Student: The target is an exonuclease domain-containing protein from Diphyllobothriidae, possibly just one domain of it: MAYALDCEMIAVYLPTSKKLKSIAARVSIVDSFGKVVIDEYCQPPYEVYSYNTEYSGITSDHLIGKMPYEELRSIVSALIEKKRIVGHDLKNDFRALGINHPGRLRFDTATDRTLRELAHLPLNKKPKLAKLLYLLTGENDH

The starting design is a 78-residue minibinder: ARRRRSFVERLAEYLANDRNGEDFLLYLLIKAYRSSPAGRRRLRSLVSRLRRELDRRGSSPFDSFFDVFDRLFDFLDD

Here is the predicted structure of the unmutated complex.
């Protein structure tokens, strides 16, 4: 069984170092039958530096009353264990979730060699894939 | 004499011949779910064109998947 996963991220201050860290504040997971298995926000574990609302769509109001970050992380970790995960640039999502998911269980549209070669055949590499994602969704992927 | 194939024609060939085609379709499902209305319209057009191109090639092993897309698009646009 496989799931698609997507996160929206915010920046928080780490409590000891005060360094900034990107963490997941919304997690969406869909199965191959089109069922939304997870679409949850969470309260960040540390002080928020920025909600990154322009990119994340997240405001402080979205996070009020939501489960703690560690609870959502635990739910997601248990759900996706040993499952194939599909997404775009998934290393950022797993870093923001603090989940160590094996690379062999990932399909990543940002790094898939066949998709990159397909997008590259007439012209260039990355700009073609990013432009594809923009054209597909009408959203800017930069 | 052959013409240059469009991106949709090349993507349909990828789906028909690559074992990861289902993974890509699954990615498109969550993209549809998370997209704006404008993004969903463009994605709906792409999915329709992909389905037509796969049908032209003789069969679509993804008919169930495309039916899922139709249900998802209808739900999201309501």
């Amino acid at each position: 069984m496989a799931y698609a996963l997507d996160c929206e991220m915010i920046a928080v201050y780490l409590p000891t170092s005060k360094k900034l860290k990107s963490i997941a504040a919304r997690v969406s997971i869909v199965d191959s039958f089109g069922k939304v298995v997870i679409d949850e926000y969470c309260q960040p574990p540390y002080e928020v530096y920025s909600y990154n609302t322009e990119y994340s769509g997240i405001t402080s109001d979205h996070l009020i009353g939501k489960m703690p970050y560690e609870e959502l992380r635990s739910i997601v970790s248990a759900l996706i264990e040993k499952k194939r995960i599909v997404g775009h640039d998934l290393k950022n999502d797993f870093r923001a979730l603090g989940i160590n998911h094996p690379g062999r269980l990932r399909f990543d549209t940002a790094t898939d060699r066949t998709l990159r070669e397909l997008a590259h055949l007439p012209l260039n590499k990355k700009p073609k894939l990013a432009k594809l994602l923009y054209l597909l969704t009408g959203e800017n992927d930069h | 004499a052959r013409r240059r194939r469009s991106f949709v024609e090349r993507l349909a060939e990828y789906l028909a011949n690559d074992r990861n085609g289902e993974d890509f379709l699954l990615y498109l499902l969550i993209k549809a779910y998370r997209s704006s209305p404008a993004g969903r319209r463009r994605l709906r057009s792409l999915v329709s064109r992909l389905r037509r191109e796969l049908d032209r090639r003789g069969s679509s092993p993804f008919d169930s998947f495309f039916d899922v897309f139709d249900r998802l698009f209808d739900f999201l646009d309501d």

Where do they meet?

Tutor: The binder's helix 2 lies across target strands bearing Ala4, Val30, Val86 and Phe107, reaching the charged Asp6, Glu8 and Arg26. Helices 1 and 3 meet a helical, leucine-rich patch including target Leu115, Leu118, Leu132 and Leu136, while helix 4 touches target Phe33. All structures and binding effects here are computed, not measured. Each mutant is built on the best design so far, the incumbent, and compared with it.

Student: What happens with Tyr14→His and Arg34→Tyr together?

Tutor: Predicted binding is greatly reduced. In the starting design, Tyr14 on helix 1 rests against target Thr114, Leu115 and Leu118, and Arg34 on helix 2 forms salt bridges with target Asp6 and Glu8. Histidine is smaller and more polar than tyrosine, and tyrosine cannot replace arginine's charge. The mutant has no reliable modelled placement, and either mutation could be responsible.

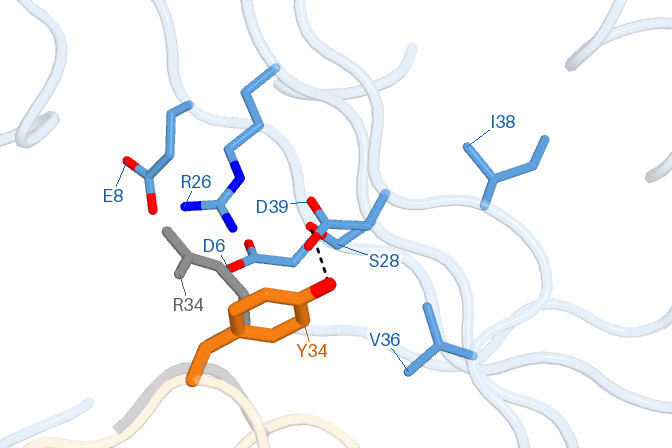
Arg34→Tyr near target Asp6, Glu8 and Arg26, with the old side chain gray, the new one orange and target residues blue. Dashes in these pictures mark polar contacts in a single prediction; the description keeps to bonds found in a majority of the models.

Student: And Leu11→Ser with Phe24→Met?

Tutor: The predicted effect is strongly negative. Leu11 on helix 1 only grazes target Leu115 and Leu118, while Phe24 on helix 2 lies against target Phe107, Thr109 and Leu115. No dependable complex emerges. Losing a rigid ring could loosen the packing, and serine could weaken helix 1, but these effects cannot be separated.

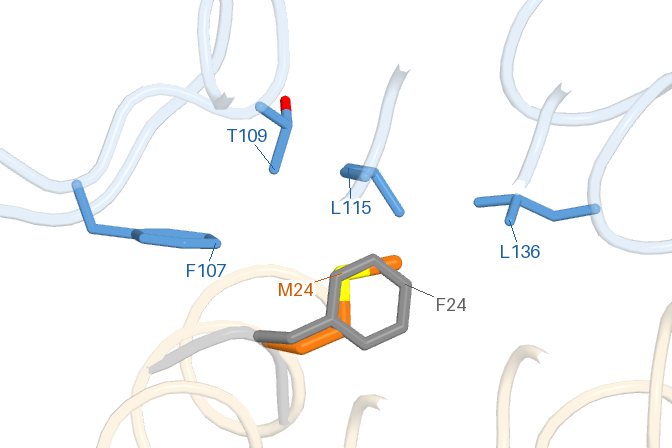
Phe24→Met beside target Phe107, Thr109, Leu115 and Leu136.

Student: What about Tyr14→Arg alone?

Tutor: That mutant is far less likely to bind, by the model, and its position on the target is uncertain. A long, positively charged side chain probably suits the largely nonpolar surface of target Thr114, Leu115 and Leu118 poorly.

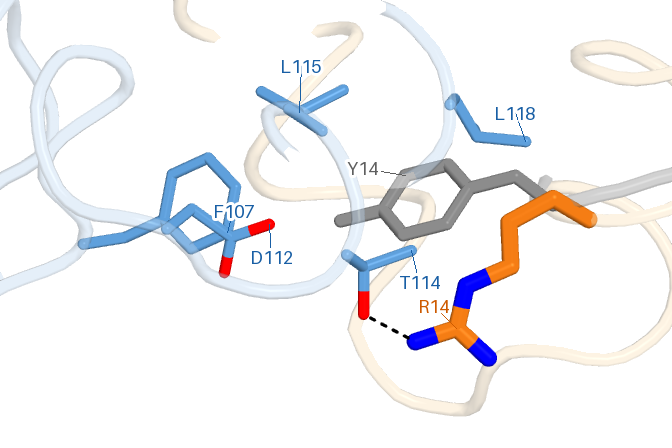
Tyr14→Arg with target Thr114, Leu115 and Leu118.

Student: How does Phe7→Leu fare?

Tutor: Predicted binding is improved, and this mutant becomes the incumbent. Phe7 on helix 1 touches target Leu132, whereas Leu7 settles against Leu135 and Leu136. A smaller, branched side chain may fit better among these leucines. Elsewhere, binder Asn20 gains a hydrogen bond to target Arg84, and binder Lys31 leaves target Thr137.

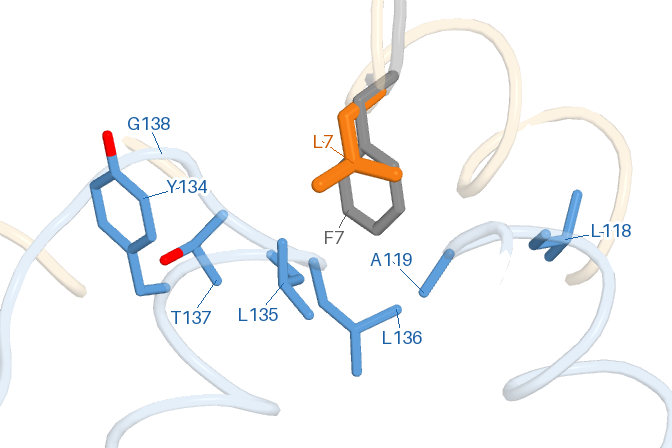
Phe7→Leu near target Leu135 and Leu136.

Student: With Leu7 in place, what does Arg34→Asp do?

Tutor: It is expected to hurt badly, leaving no trustworthy binding arrangement. Arg34 pairs with the target's acidic Asp6 and Glu8, despite the like charge of target Arg26 nearby. Aspartate is shorter and negative, so it probably turns attraction into repulsion. The earlier tyrosine also removes the positive charge, which fits this reading.

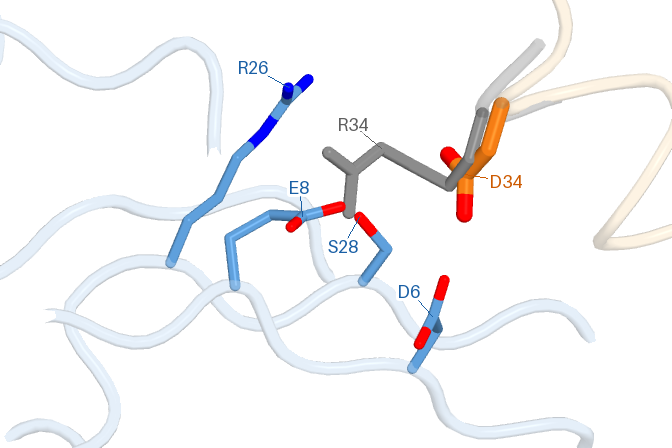
Arg34→Asp beside target Asp6, Glu8, Arg26 and Ser28.

Student: What about Ser64→Arg plus Phe75→Arg?

Tutor: The predicted effect is positive, so both join Leu7 in the incumbent. Neither helix 4 position keeps a steady contact with the target, before or after. Binder Leu7 gains contact with target Leu132, and binder Asp18 forms a hydrogen bond to target Thr114. The benefit may be indirect, through the binder's fold or charge, but the contacts don't establish why, or which mutation matters.

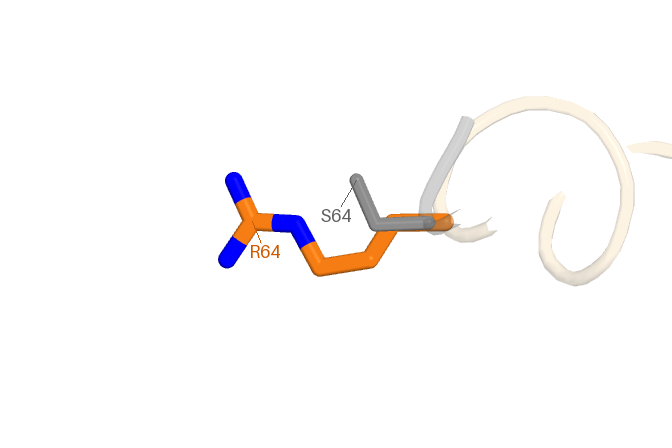
Ser64→Arg, with no target residue close enough to be drawn.

Student: And Tyr27→Glu with Ile30→Val?

Tutor: Predicted binding is sharply reduced. Both sit on helix 2. Tyr27 covers target Gly87, His88 and Thr109; glutamate loses His88 and picks up Leu129. Ile30 reaches target Ala4, Leu5, Asp6, Ser28 and Val30, while the shorter valine keeps only Ala4 and Val30. Binder Phe24 also loses target Phe107, and a new salt bridge from binder Lys31 to target Asp6 does not compensate. A partly buried charge and thinner packing are both plausible causes.

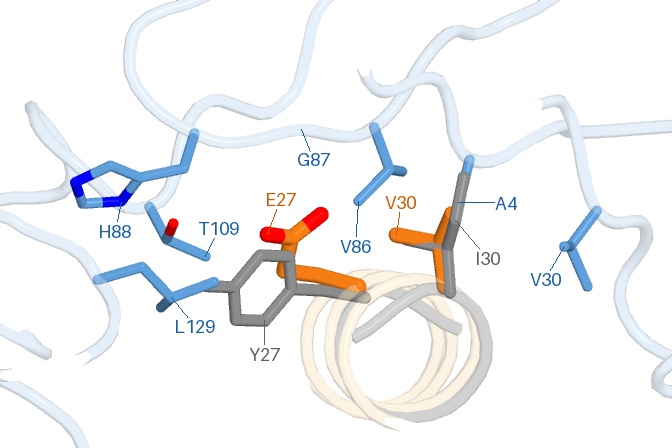
Tyr27→Glu and Ile30→Val among target Ala4, Val30, Gly87, His88, Thr109 and Leu129.

Student: What does Val68→Ala do?

Tutor: Predicted binding is essentially unchanged, so the incumbent stays. Val68 on helix 4 leans on target Phe33, while alanine only brushes Phe33 and Gly34. This contact seems to contribute little.

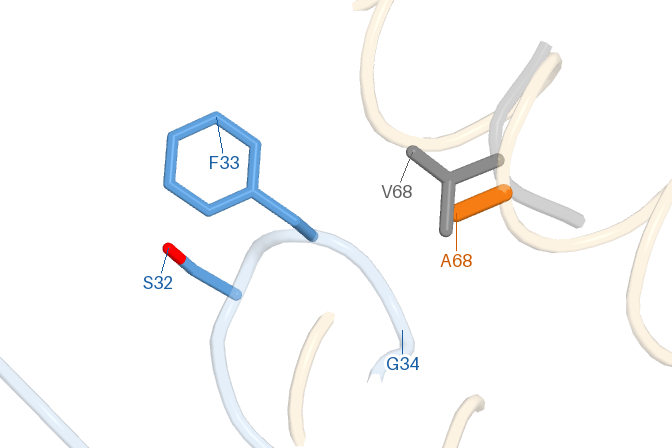
Val68→Ala near target Ser32, Phe33 and Gly34.

Student: And Tyr33→Phe?

Tutor: The predicted effect is neutral. Tyr33 on helix 2 sits against target Val30, Val36 and Asp39, forming a hydrogen bond to Asp39. Phenylalanine lacks the hydroxyl and loses that bond, but keeps Val36 and Asp39 and trades Val30 for Ser28. The ring appears sufficient, though the incumbent retains tyrosine.

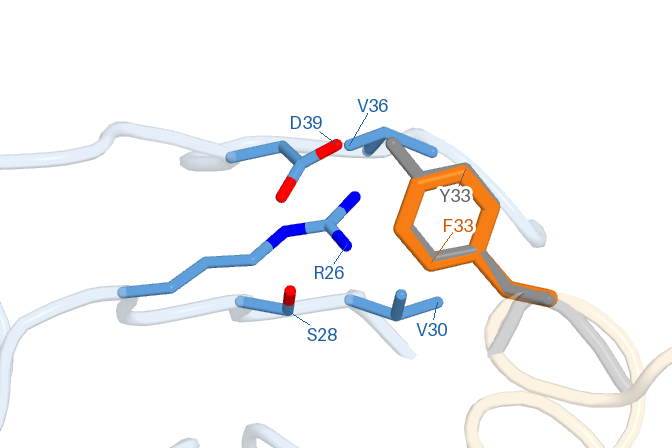
Tyr33→Phe with target Ser28, Val30, Val36 and Asp39.

Student: How about Arg10→Met with Ile30→Ala?

Tutor: This pair is expected to hurt. On helix 1, position 10 shifts from target Leu121 to Leu118. Ala30 keeps only target Val30 from isoleucine's broad footprint on the strands. Both mutants that shrink Ile30 lose ground, suggesting that its bulk matters, although each carries a second mutation.

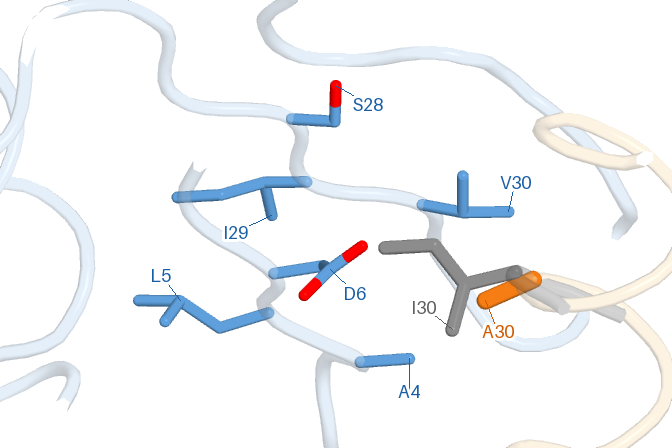
Ile30→Ala over target Ala4, Leu5, Asp6, Ser28 and Val30.

Student: What happens with Tyr27→His?

Tutor: By the model, it is about as likely to bind as the incumbent, which stays. Histidine preserves the contacts with target Gly87, His88 and Thr109 and adds Val86. Another flat ring evidently can serve here. Binder Leu7 loses target Leu132 and binder Asp18 loses its hydrogen bond, without apparent cost.

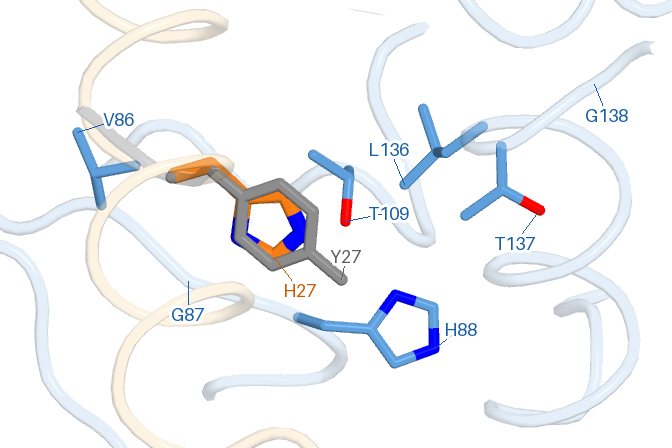
Tyr27→His beside target Val86, Gly87, His88 and Thr109.

Student: And Leu50→Met?

Tutor: It is expected neither to help nor to hurt, and is not kept. Neither side chain at this helix 3 position holds a lasting target contact, and both are hydrophobic. Binder Phe24 loses contact with target Leu136, to little effect.

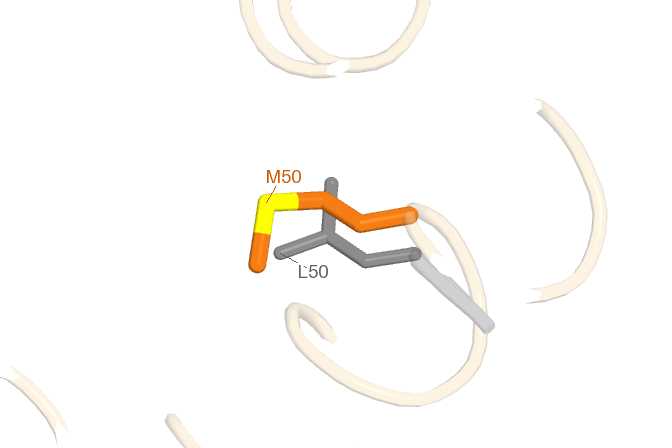
Leu50→Met, with no target residue near enough to show.

Student: What about Tyr14→Thr with Ser36→Asn?

Tutor: Predicted binding stays about level, leaving the incumbent in place. Thr14 retains target Thr114 but gives up Leu115 and Leu118. Position 36, in a binder loop, has no stable target contact either way. So the tyrosine ring appears dispensable, and arginine's earlier penalty probably reflects what it introduces. Histidine's part in its own pair remains unresolved.

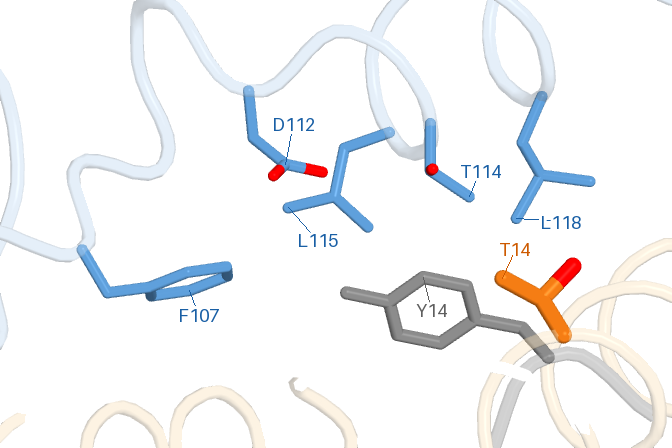
Tyr14→Thr near target Thr114, Leu115 and Leu118.

Student: How do Arg10→Lys and Arg42→Glu fare together?

Tutor: The predicted effect is negligible, and neither is carried forward. Lys10 keeps the charge and the contact with target Leu121, adding Leu118. On helix 3, Arg42 skims target Leu135, and glutamate skims Lys131, Leu132 and Leu135. Such light contact may explain why a charge reversal is tolerated here. Binder Lys31 gains a hydrogen bond to the backbone of target Leu135, while binder Asp18 loses its bond to target Thr114.

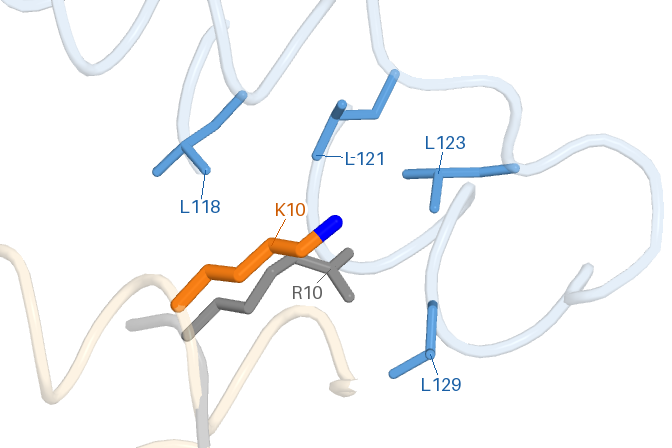
Arg10→Lys with target Leu118 and Leu121.

Student: And Ser48→Arg?

Tutor: Predicted binding is effectively unchanged, so serine stays. This helix 3 position makes no consistent target contact with either residue. Adding arginine away from the interface is apparently no general recipe.

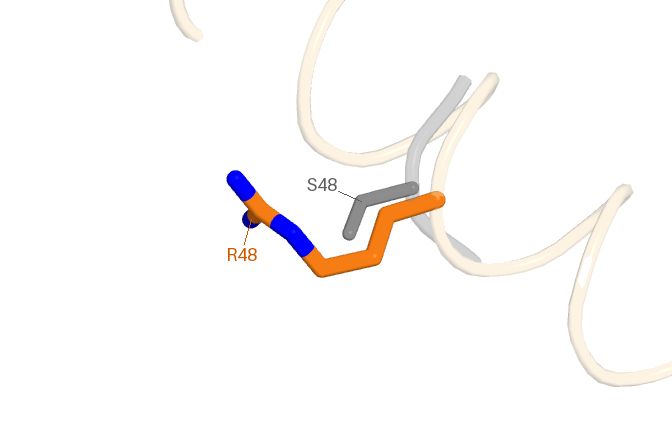
Ser48→Arg, with no target residue within drawing range.

Student: What about Tyr27→Phe with Leu43→Tyr?

Tutor: The mutant is neither more nor less likely to bind, by the model, and is not adopted. Phe27 keeps target Gly87, His88 and Thr109 and adds Leu129 and Leu133. On helix 3, Leu43 makes only glancing contact with target Leu136, whereas tyrosine forms a hydrogen bond to target Asp141. Binder Leu26 and Leu29 lose target Ser32, so gains and losses may cancel.

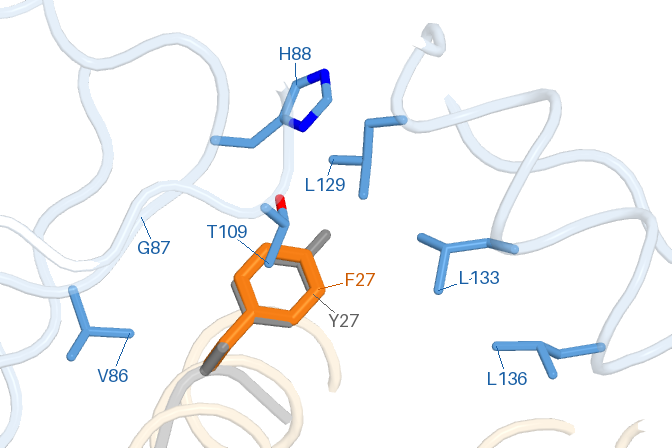
Tyr27→Phe among target Gly87, His88, Thr109, Leu129 and Leu133.

Student: Which design comes out best overall?

Tutor: The one carrying Phe7→Leu, Ser64→Arg and Phe75→Arg. Its predicted binding is greatly improved over the start, and its modelled interface is confident: ARRRRSLVERLAEYLANDRNGEDFLLYLLIKAYRSSPAGRRRLRSLVSRLRRELDRRGSSPFDRFFDVFDRLFDRLDD

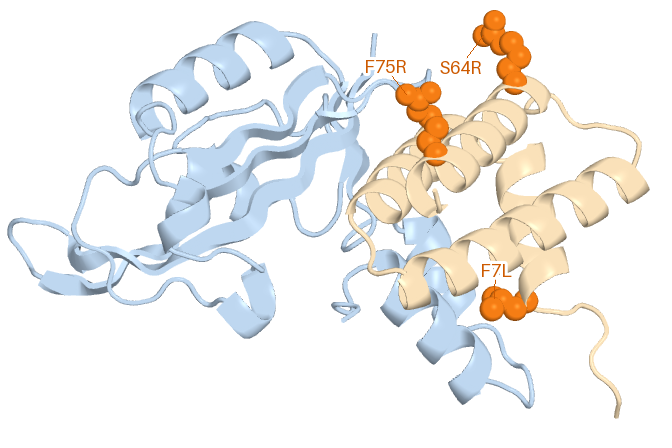
The whole final complex, with the target pale blue, the binder pale orange and the side chains that differ from the start as orange spheres.

Student: So what does this target want from a binder?

Tutor: The predictions favor helix 2 packed closely over the target's strands. That means arginine at binder position 34 facing target Glu8, probably isoleucine's bulk at 30, and a ring at 27 and 33, where the hydroxyl seems optional. Phe24 is worth retaining, though it is only changed in a pair. Binder Asp23, which forms a salt bridge with target Arg84, and Leu26 also make broad contacts, but their alternatives are untested.

At the target's leucine patch, the predictions favor leucine over phenylalanine at binder position 7 and accept tyrosine or threonine at 14. They also favor the arginine pair at 64 and 75, for unclear reasons. They argue against aspartate at 34 and arginine at 14 and, less certainly, against glutamate at 27 or a smaller residue at 30.